Scientist: A lone histidine sits among leucines, alanines and aspartates on a mostly helical face of our target, the molybdopterin-guanine dinucleotide biosynthesis protein from Propionibacteriaceae. The binder is a nanobody.

The target sequence is: MPHEDSPEKLARMHTWLDLVATEAGVEPEALAANQDALLDLISTVAHGPSRPGAPLTAFLVGVAVGRGADAADLIGRVDRLAAQTPS

The starting nanobody is: QVQLQESGGGLVQAGGSLKLSCTASGLTFKYFSMGWFRQIARKKREFVASISSYGGTTNYLDSVKGRFIISRDDAKNTLYLQMNSLKPEDTAVYYCAAAALYGVSTKAERYNYWGQGTQVTVSS

Predicted complex (target, then binder):
Amino acid sequence: MPHEDSPEKLARMHTWLDLVATEAGVEPEALAANQDALLDLISTVAHGPSRPGAPLTAFLVGVAVGRGADAADLIGRVDRLAAQTPS
Amino acid sequence: QVQLQESGGGLVQAGGSLKLSCTASGLTFKYFSMGWFRQIARKKREFVASISSYGGTTNYLDSVKGRFIISRDDAKNTLYLQMNSLKPEDTAVYYCAAAALYGVSTKAERYNYWGQGTQVTVSS
């Protein structure tokens, strides 16, 4: 396929997130377990309630998880909220 | 040229074990999460197991949990699937897949590169 990105380009998210995790002093383990659900949530928010609210939603989830919320449970609850909120 | 090559399939009796391997070339293996999928004849390709790019997180199909073990050796660019207590319903073509993700995923559409498949047949 002529326009397929190279494996190096596709790996840029990984190398970027390694740098972010190092700078923030966090282990990437929580992201590794929840990345897929977060990507789905962001897509749901962006295509439903609010496109510009999608990255901000992820930030609020991160703040709450950092305060002790269970990531999978919270992501699921916010995803259901987004699905019930028409654009 | 990314290439994923599976090996280790074959015929085994129910209750037996097999270990699948998948060697990767043309990519920086440690930056990719890896997964195993299987396809039973006339059915959709089914998620089996995945392992994150740094190897600390795994996910399994419920029906294989406790019987199958996914692992990776980044120094050898190789993904493994140890399959124990095999059942006839595990009969399928098993595919190795690589995703440009940090973490695990059960969704085939997240995976960018796929192998050719290796047949596993479990007889009664």

How do they meet?

Colleague: Every structure here comes from a model, and effects on binding are predicted from those structures, not measured. Numbering runs sequentially along each chain, with no antibody scheme. That histidine, target His14, meets all three binder loops, through Tyr31 in CDR1, Ser53 in CDR2 and Tyr102 in CDR3. Each trial mutates the parent sequence, meaning the best nanobody so far.

Scientist: Does T57S/A100M/R110Y favour or disfavour binding?

Colleague: It strongly disfavours predicted binding. In the parent sequence, Thr57 in CDR2 rests against target Ala32 and Ala33. In CDR3, Ala100 meets target Leu10, and Arg110 forms salt bridges with target Asp36 and Asp40. The variant has no reliable pose. Losing the positive charge is a plausible cause, but the mutations aren't separated.

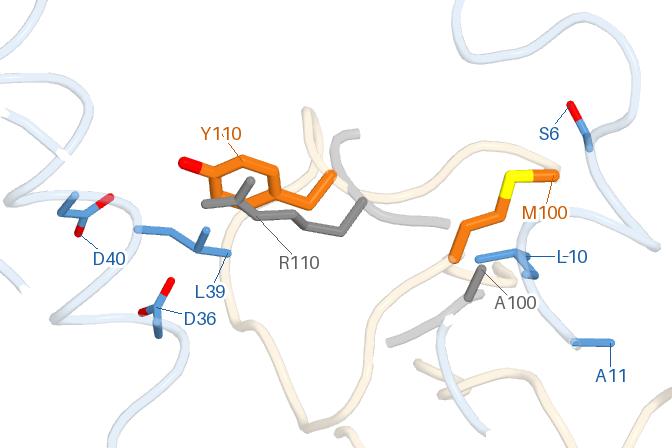
R110Y and A100M near target Leu10, Asp36 and Asp40, with old side chains gray, new ones orange and target residues blue. The close-ups each come from a single predicted structure, whose polar contacts are dashed; a bond that most other predictions lack is treated as absent in the text.

Scientist: Where does Y102F/N112P land relative to the parent sequence?

Colleague: Far below it in the predictions, with no settled placement. Binder Tyr102 nestles among target His14, Leu17, Pro28 and Leu31 and hydrogen-bonds to Asp18. Phenylalanine keeps the ring but lacks the hydroxyl. Proline could also distort CDR3 where Asn112 touches target Leu10, so either mutation may be responsible.

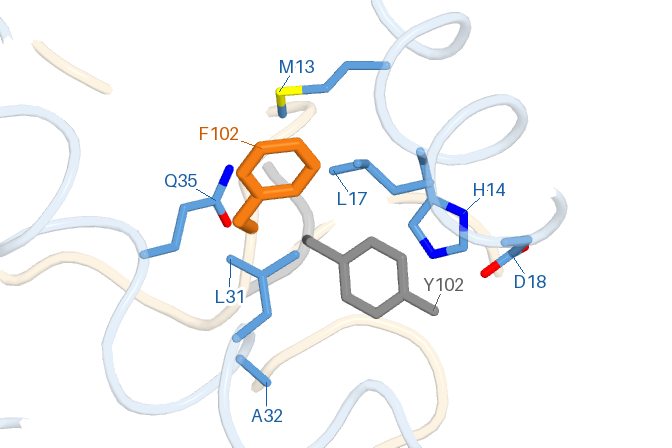
Y102F overlaid on the parent pose, near target His14, Leu17 and Asp18.

Scientist: In the model, does Y102L/S105G/T106S tighten or loosen the complex?

Colleague: It loosens the modelled complex greatly, leaving the pose uncertain. CDR3 gives up the ring and hydroxyl of Tyr102, along with the Ser105 side chain that hydrogen-bonds to target Asp36. Binder Thr106 only grazes that aspartate, so I suspect the other two mutations more.

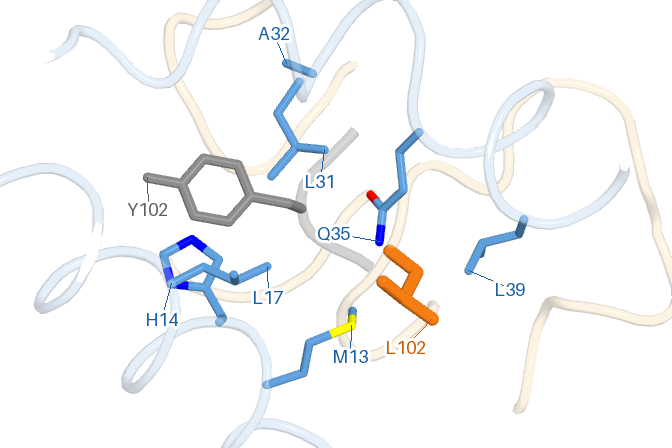
Y102L overlaid on the parent pose, near target His14, Leu17 and Leu31.

Scientist: Is Y102F/V104P/N112P favourable for binding?

Colleague: It is predicted to be very unfavourable, and no dependable pose emerges. This trial adds V104P to a pair that already fares badly. Binder Val104 makes a backbone hydrogen bond with the backbone of target Ala32. Proline has no amide hydrogen and might disrupt that pairing, though its own effect is hidden here.

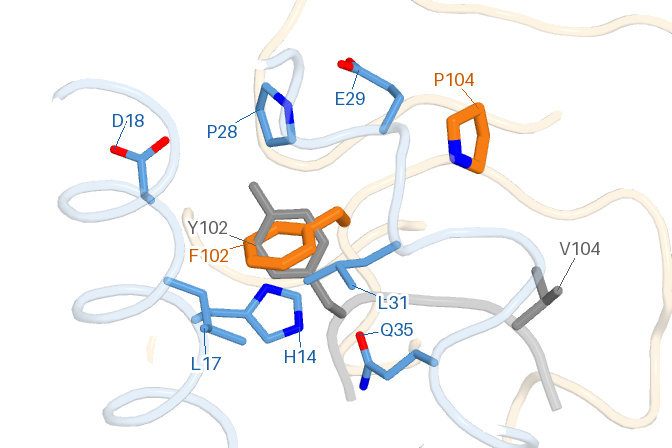
Y102F and V104P with target His14, Asp18, Pro28 and Leu31.

Scientist: Where does A100N/R110N/Y113W fall?

Colleague: Far below the parent sequence, by prediction, with no clear docking. It puts a polar side chain beside target Leu10, removes the charge facing target Asp36 and Asp40, and enlarges the CDR3 ring lying against target Pro7 and Leu10. Any of these could hurt.

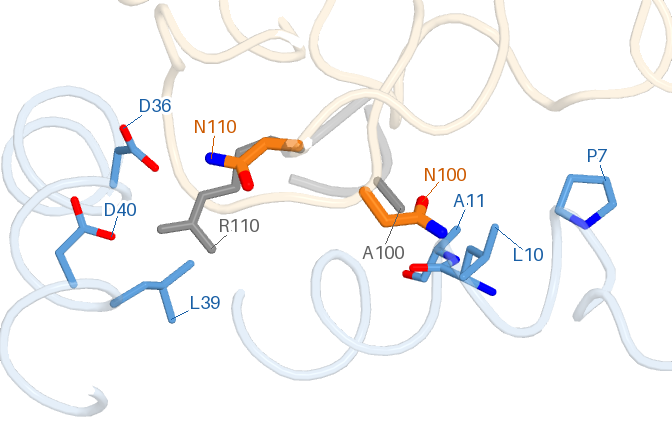
A100N and R110N overlaid on the parent pose, near target Leu10, Asp36 and Asp40.

Scientist: Does T57V tighten or loosen the complex?

Colleague: It tightens the modelled complex and enters the parent sequence. Binder Val57 sits against target Ala32 and Ala33, just as threonine does. The shapes are similar, but a methyl replaces the hydroxyl, which probably suits those small nonpolar side chains better.

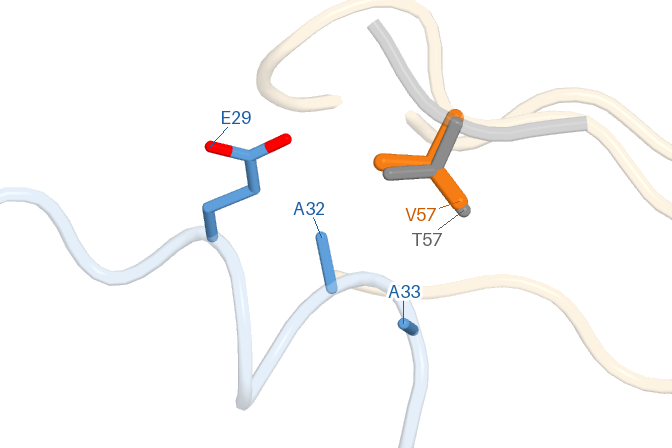
T57V beside target Glu29, Ala32 and Ala33.

Scientist: What does F32Y/G103Q/R110K do for binding?

Colleague: It strongly disfavours computed binding, and the pose becomes unreliable. Phe32 in CDR1 contacts target Pro7 and Leu10, nonpolar company for a new hydroxyl. Gly103 in CDR3 hydrogen-bonds through its backbone to target Gln35, where a side chain may not fit. Lysine keeps the charge of binder Arg110 but has less reach. Their individual effects are unknown.

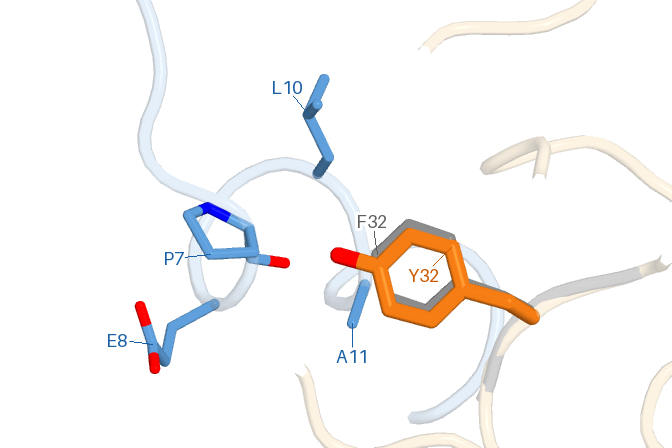
F32Y overlaid on the parent pose, near target Pro7, Leu10 and Ala11.

Scientist: How does L27F/L101G/Y113F compare with the parent sequence?

Colleague: It lands above it in the predictions, and all three mutations carry forward. Phe27 in CDR1 only brushes target Pro7, as leucine does. In CDR3, Gly101 gives up leucine's packing against target Gln35, while Phe113 meets target Pro7 as well as Leu10.

Elsewhere, the backbone of binder Ala100 gains a hydrogen bond to target Gln35, and binder Tyr54 gains contact with target His14. Binder Phe32 and Lys107 lose their packing against target Pro7 and Asp36, respectively. Glycine may let the loop resettle, but no single mutation can take the credit.

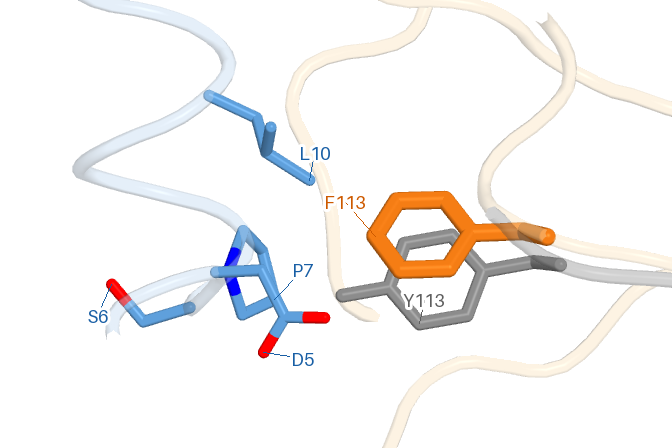
Y113F beside target Pro7 and Leu10.

Scientist: Is the complex tighter or looser with S53G/Y102L/F113Y?

Colleague: Much looser in the model, with no trustworthy pose. The binder loses the Ser53 hydroxyl that bonds to target His14 and the Tyr102 side chain that reaches target Asp18. Those seem likelier causes than restoring binder Tyr113, which earlier parents accommodate.

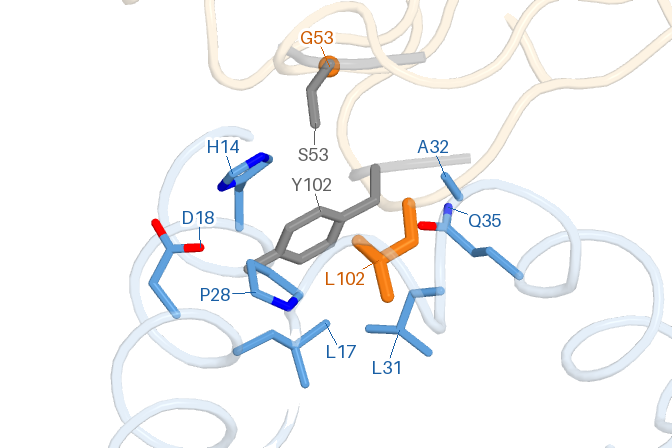
Y102L and S53G overlaid on the parent pose, near target His14, Leu17 and Asp18.

Scientist: Does Y54H/A100P favour or disfavour binding?

Colleague: It favours predicted binding, and both mutations join the parent sequence. Binder Pro100 keeps alanine's contact with target Leu10 and its backbone hydrogen bond to target Gln35. His54 in CDR2 touches target His14 more lightly than tyrosine does. The contacts don't explain the gain. Proline may stiffen CDR3 in a useful shape, but this trial doesn't isolate it.

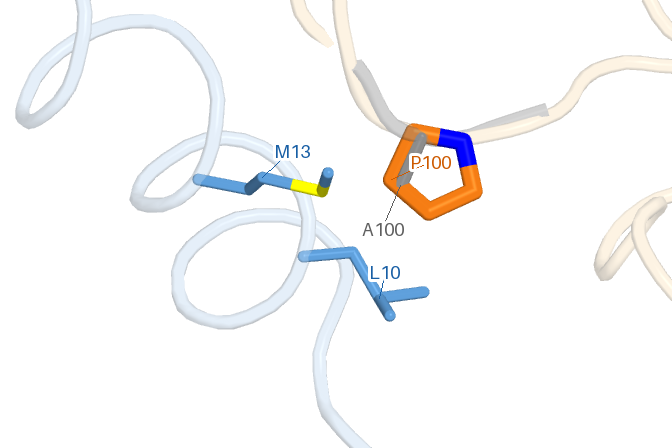
A100P beside target Leu10 and Met13.

Scientist: Where does G26I/G103Y/N112M land?

Colleague: Its predicted place is far below the parent sequence, without a convincing pose. Gly26 in CDR1 skims target Pro7, binder Gly103 bonds to target Gln35, and binder Asn112 meets target Leu10. Replacing either glycine adds bulk and restricts the backbone, which could displace a loop, although methionine may contribute too.

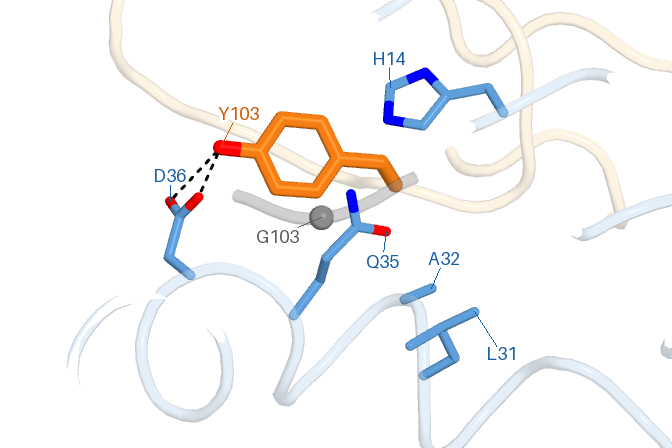
G103Y with target Ala32, Gln35 and Asp36.

Scientist: Does Y31T alone tighten or loosen things?

Colleague: It loosens the computed complex sharply, and the nanobody has no clear placement. Binder Tyr31 lies across target Ala11, His14 and Thr15. Threonine retains a hydroxyl but is probably too short to cover that stretch of helix.

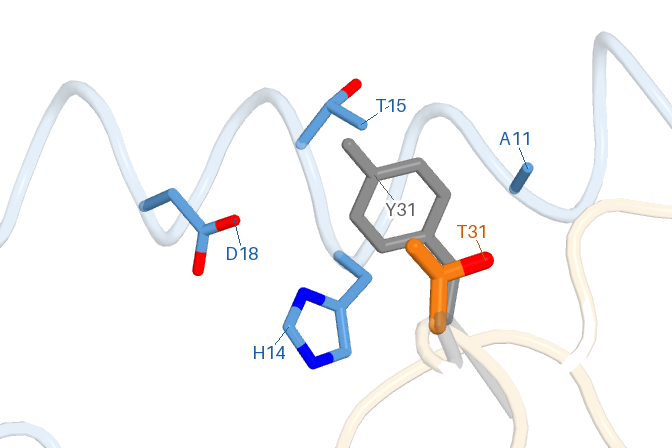
Y31T overlaid on the parent pose, near target Ala11, His14 and Thr15.

Scientist: Is binding favoured or disfavoured by G101T?

Colleague: Strongly disfavoured, the model predicts. Binder Gly101 has only glancing contacts, whereas Thr101 presses against target Gln35 and hydrogen-bonds to it. Binder Phe27 also gains contact with target Pro7. However, binder Pro100 loses its backbone bond to that glutamine, and binder Phe32 and Ser52 lose their packing against target Ala11 and Ala32, respectively. Since earlier parents accommodate leucine here, the trouble may be branching close to the backbone, next to proline.

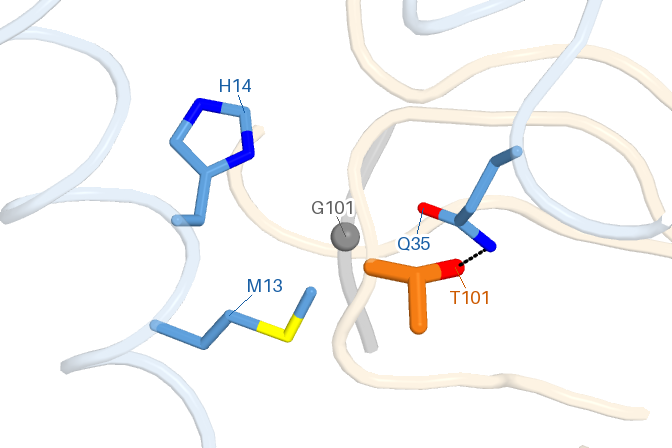
G101T beside target Met13, His14 and Gln35.

Scientist: Where does R110N stand against the parent sequence?

Colleague: Far below it, as computed. Binder Arg110 forms salt bridges with target Asp36 and Asp40, hydrogen-bonds to the Asp36 backbone and leans on Leu39. Asparagine, short and neutral, keeps no consistent contact with the target. This trial isolates the position and suggests that charge, reach or both matter.

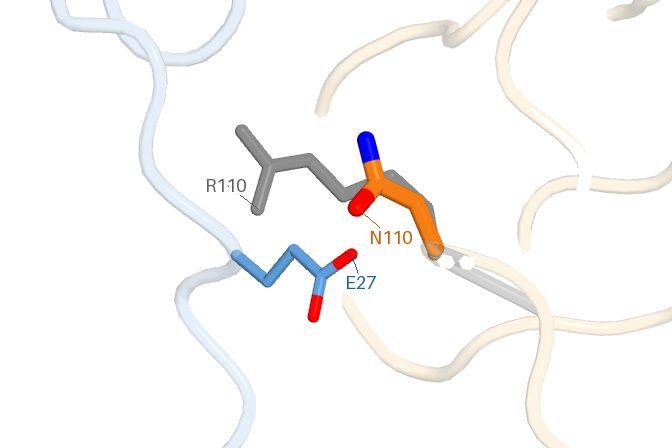
R110N with target Glu27, the old binder overlaid on the new pose.

Scientist: Does Y31R make the complex tighter or looser?

Colleague: Much looser, by prediction. Binder Arg31 still contacts target Ala11 and His14, and adds hydrogen bonds to His14 and Thr15 and a salt bridge to Asp18. Those contacts don't account for the drop. Taken with Y31T, it suggests that a broad, rigid ring serves this spot better than added polar bonds.

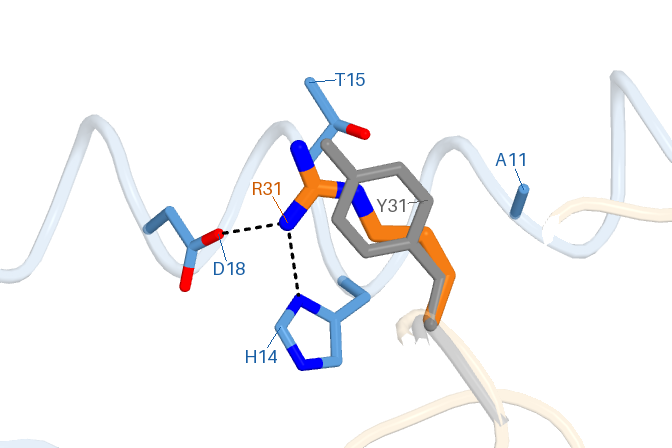
Y31R beside target Ala11, His14, Thr15 and Asp18.

Scientist: How does S52D/G103D affect binding?

Colleague: It is expected to disfavour binding heavily, and the pose is unresolved. Ser52 in CDR2 lies against target Ala32, and binder Gly103 bonds to target Gln35. The aspartates could crowd these close approaches or be repelled by the acidic surface around target Asp36.

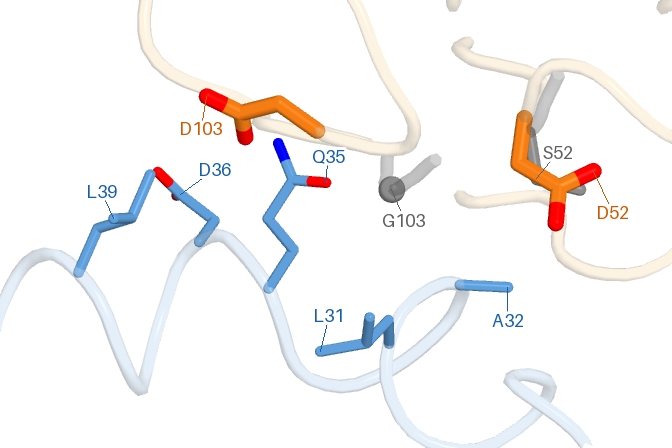
G103D and S52D overlaid on the parent pose, near target Ala32, Gln35 and Asp36.

Scientist: And where does R110Y land?

Colleague: Far below the parent sequence in the predictions, with no reliable pose. Tyrosine is large and can hydrogen-bond, but it cannot replace arginine's salt bridges to target Asp36 and Asp40. Bulk alone seems insufficient.

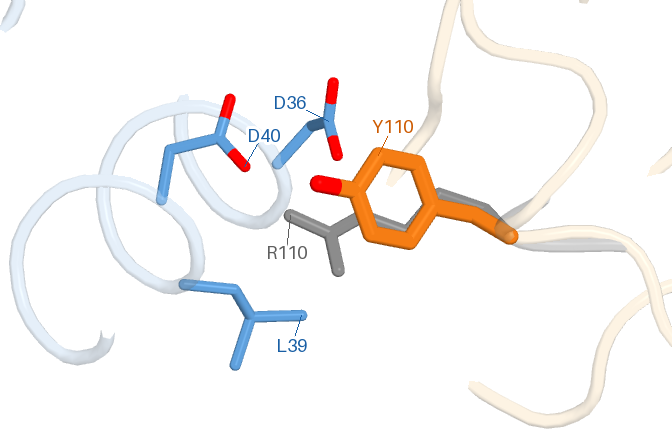
R110Y overlaid on the parent pose, near target Asp36, Leu39 and Asp40.

Scientist: Which design is best overall?

Colleague: The one carrying L27F/Y54H/T57V/A100P/L101G/Y113F. It is predicted to bind far better than the starting nanobody, and its interface is modelled with confidence.

Its sequence is: QVQLQESGGGLVQAGGSLKLSCTASGFTFKYFSMGWFRQIARKKREFVASISSHGGVTNYLDSVKGRFIISRDDAKNTLYLQMNSLKPEDTAVYYCAAAPGYGVSTKAERYNFWGQGTQVTVSS

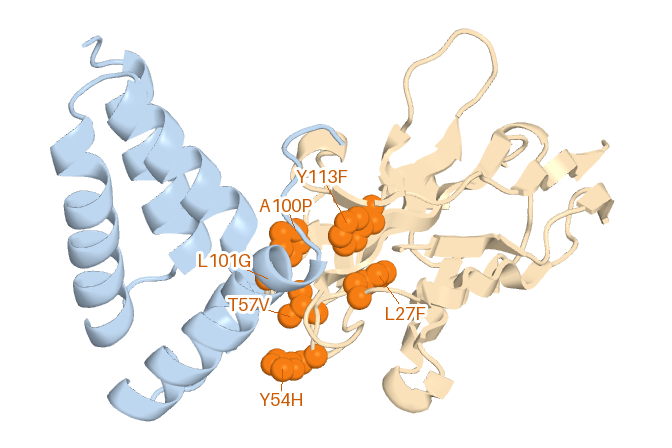
The whole final complex, with the target pale blue, the binder pale orange and side chains that differ from the start as orange spheres.

Scientist: So what does this target want from a binder?

Colleague: The predictions favour an aromatic Tyr31 over the helix bearing target His14, a long, positive Arg110 facing target Asp36 and Asp40, a small nonpolar Val57 against target Ala32 and Ala33, and glycine over threonine at binder position 101. Single mutations support each preference.

With less certainty, because the evidence comes from combined mutations, they favour binder Tyr102, with its ring against target Leu17 and Leu31 and its hydroxyl at Asp18. The same goes for binder Pro100 and Phe113 against target Leu10, and for a CDR3 backbone, including Gly103, that can hydrogen-bond to target Gln35 and Ala32.

They argue against neutralising the arginine, replacing either of those tyrosines, or putting bulk or negative charge at binder position 103. They also warn against judging a mutation by the bonds it adds, since the predicted interface as a whole can still weaken.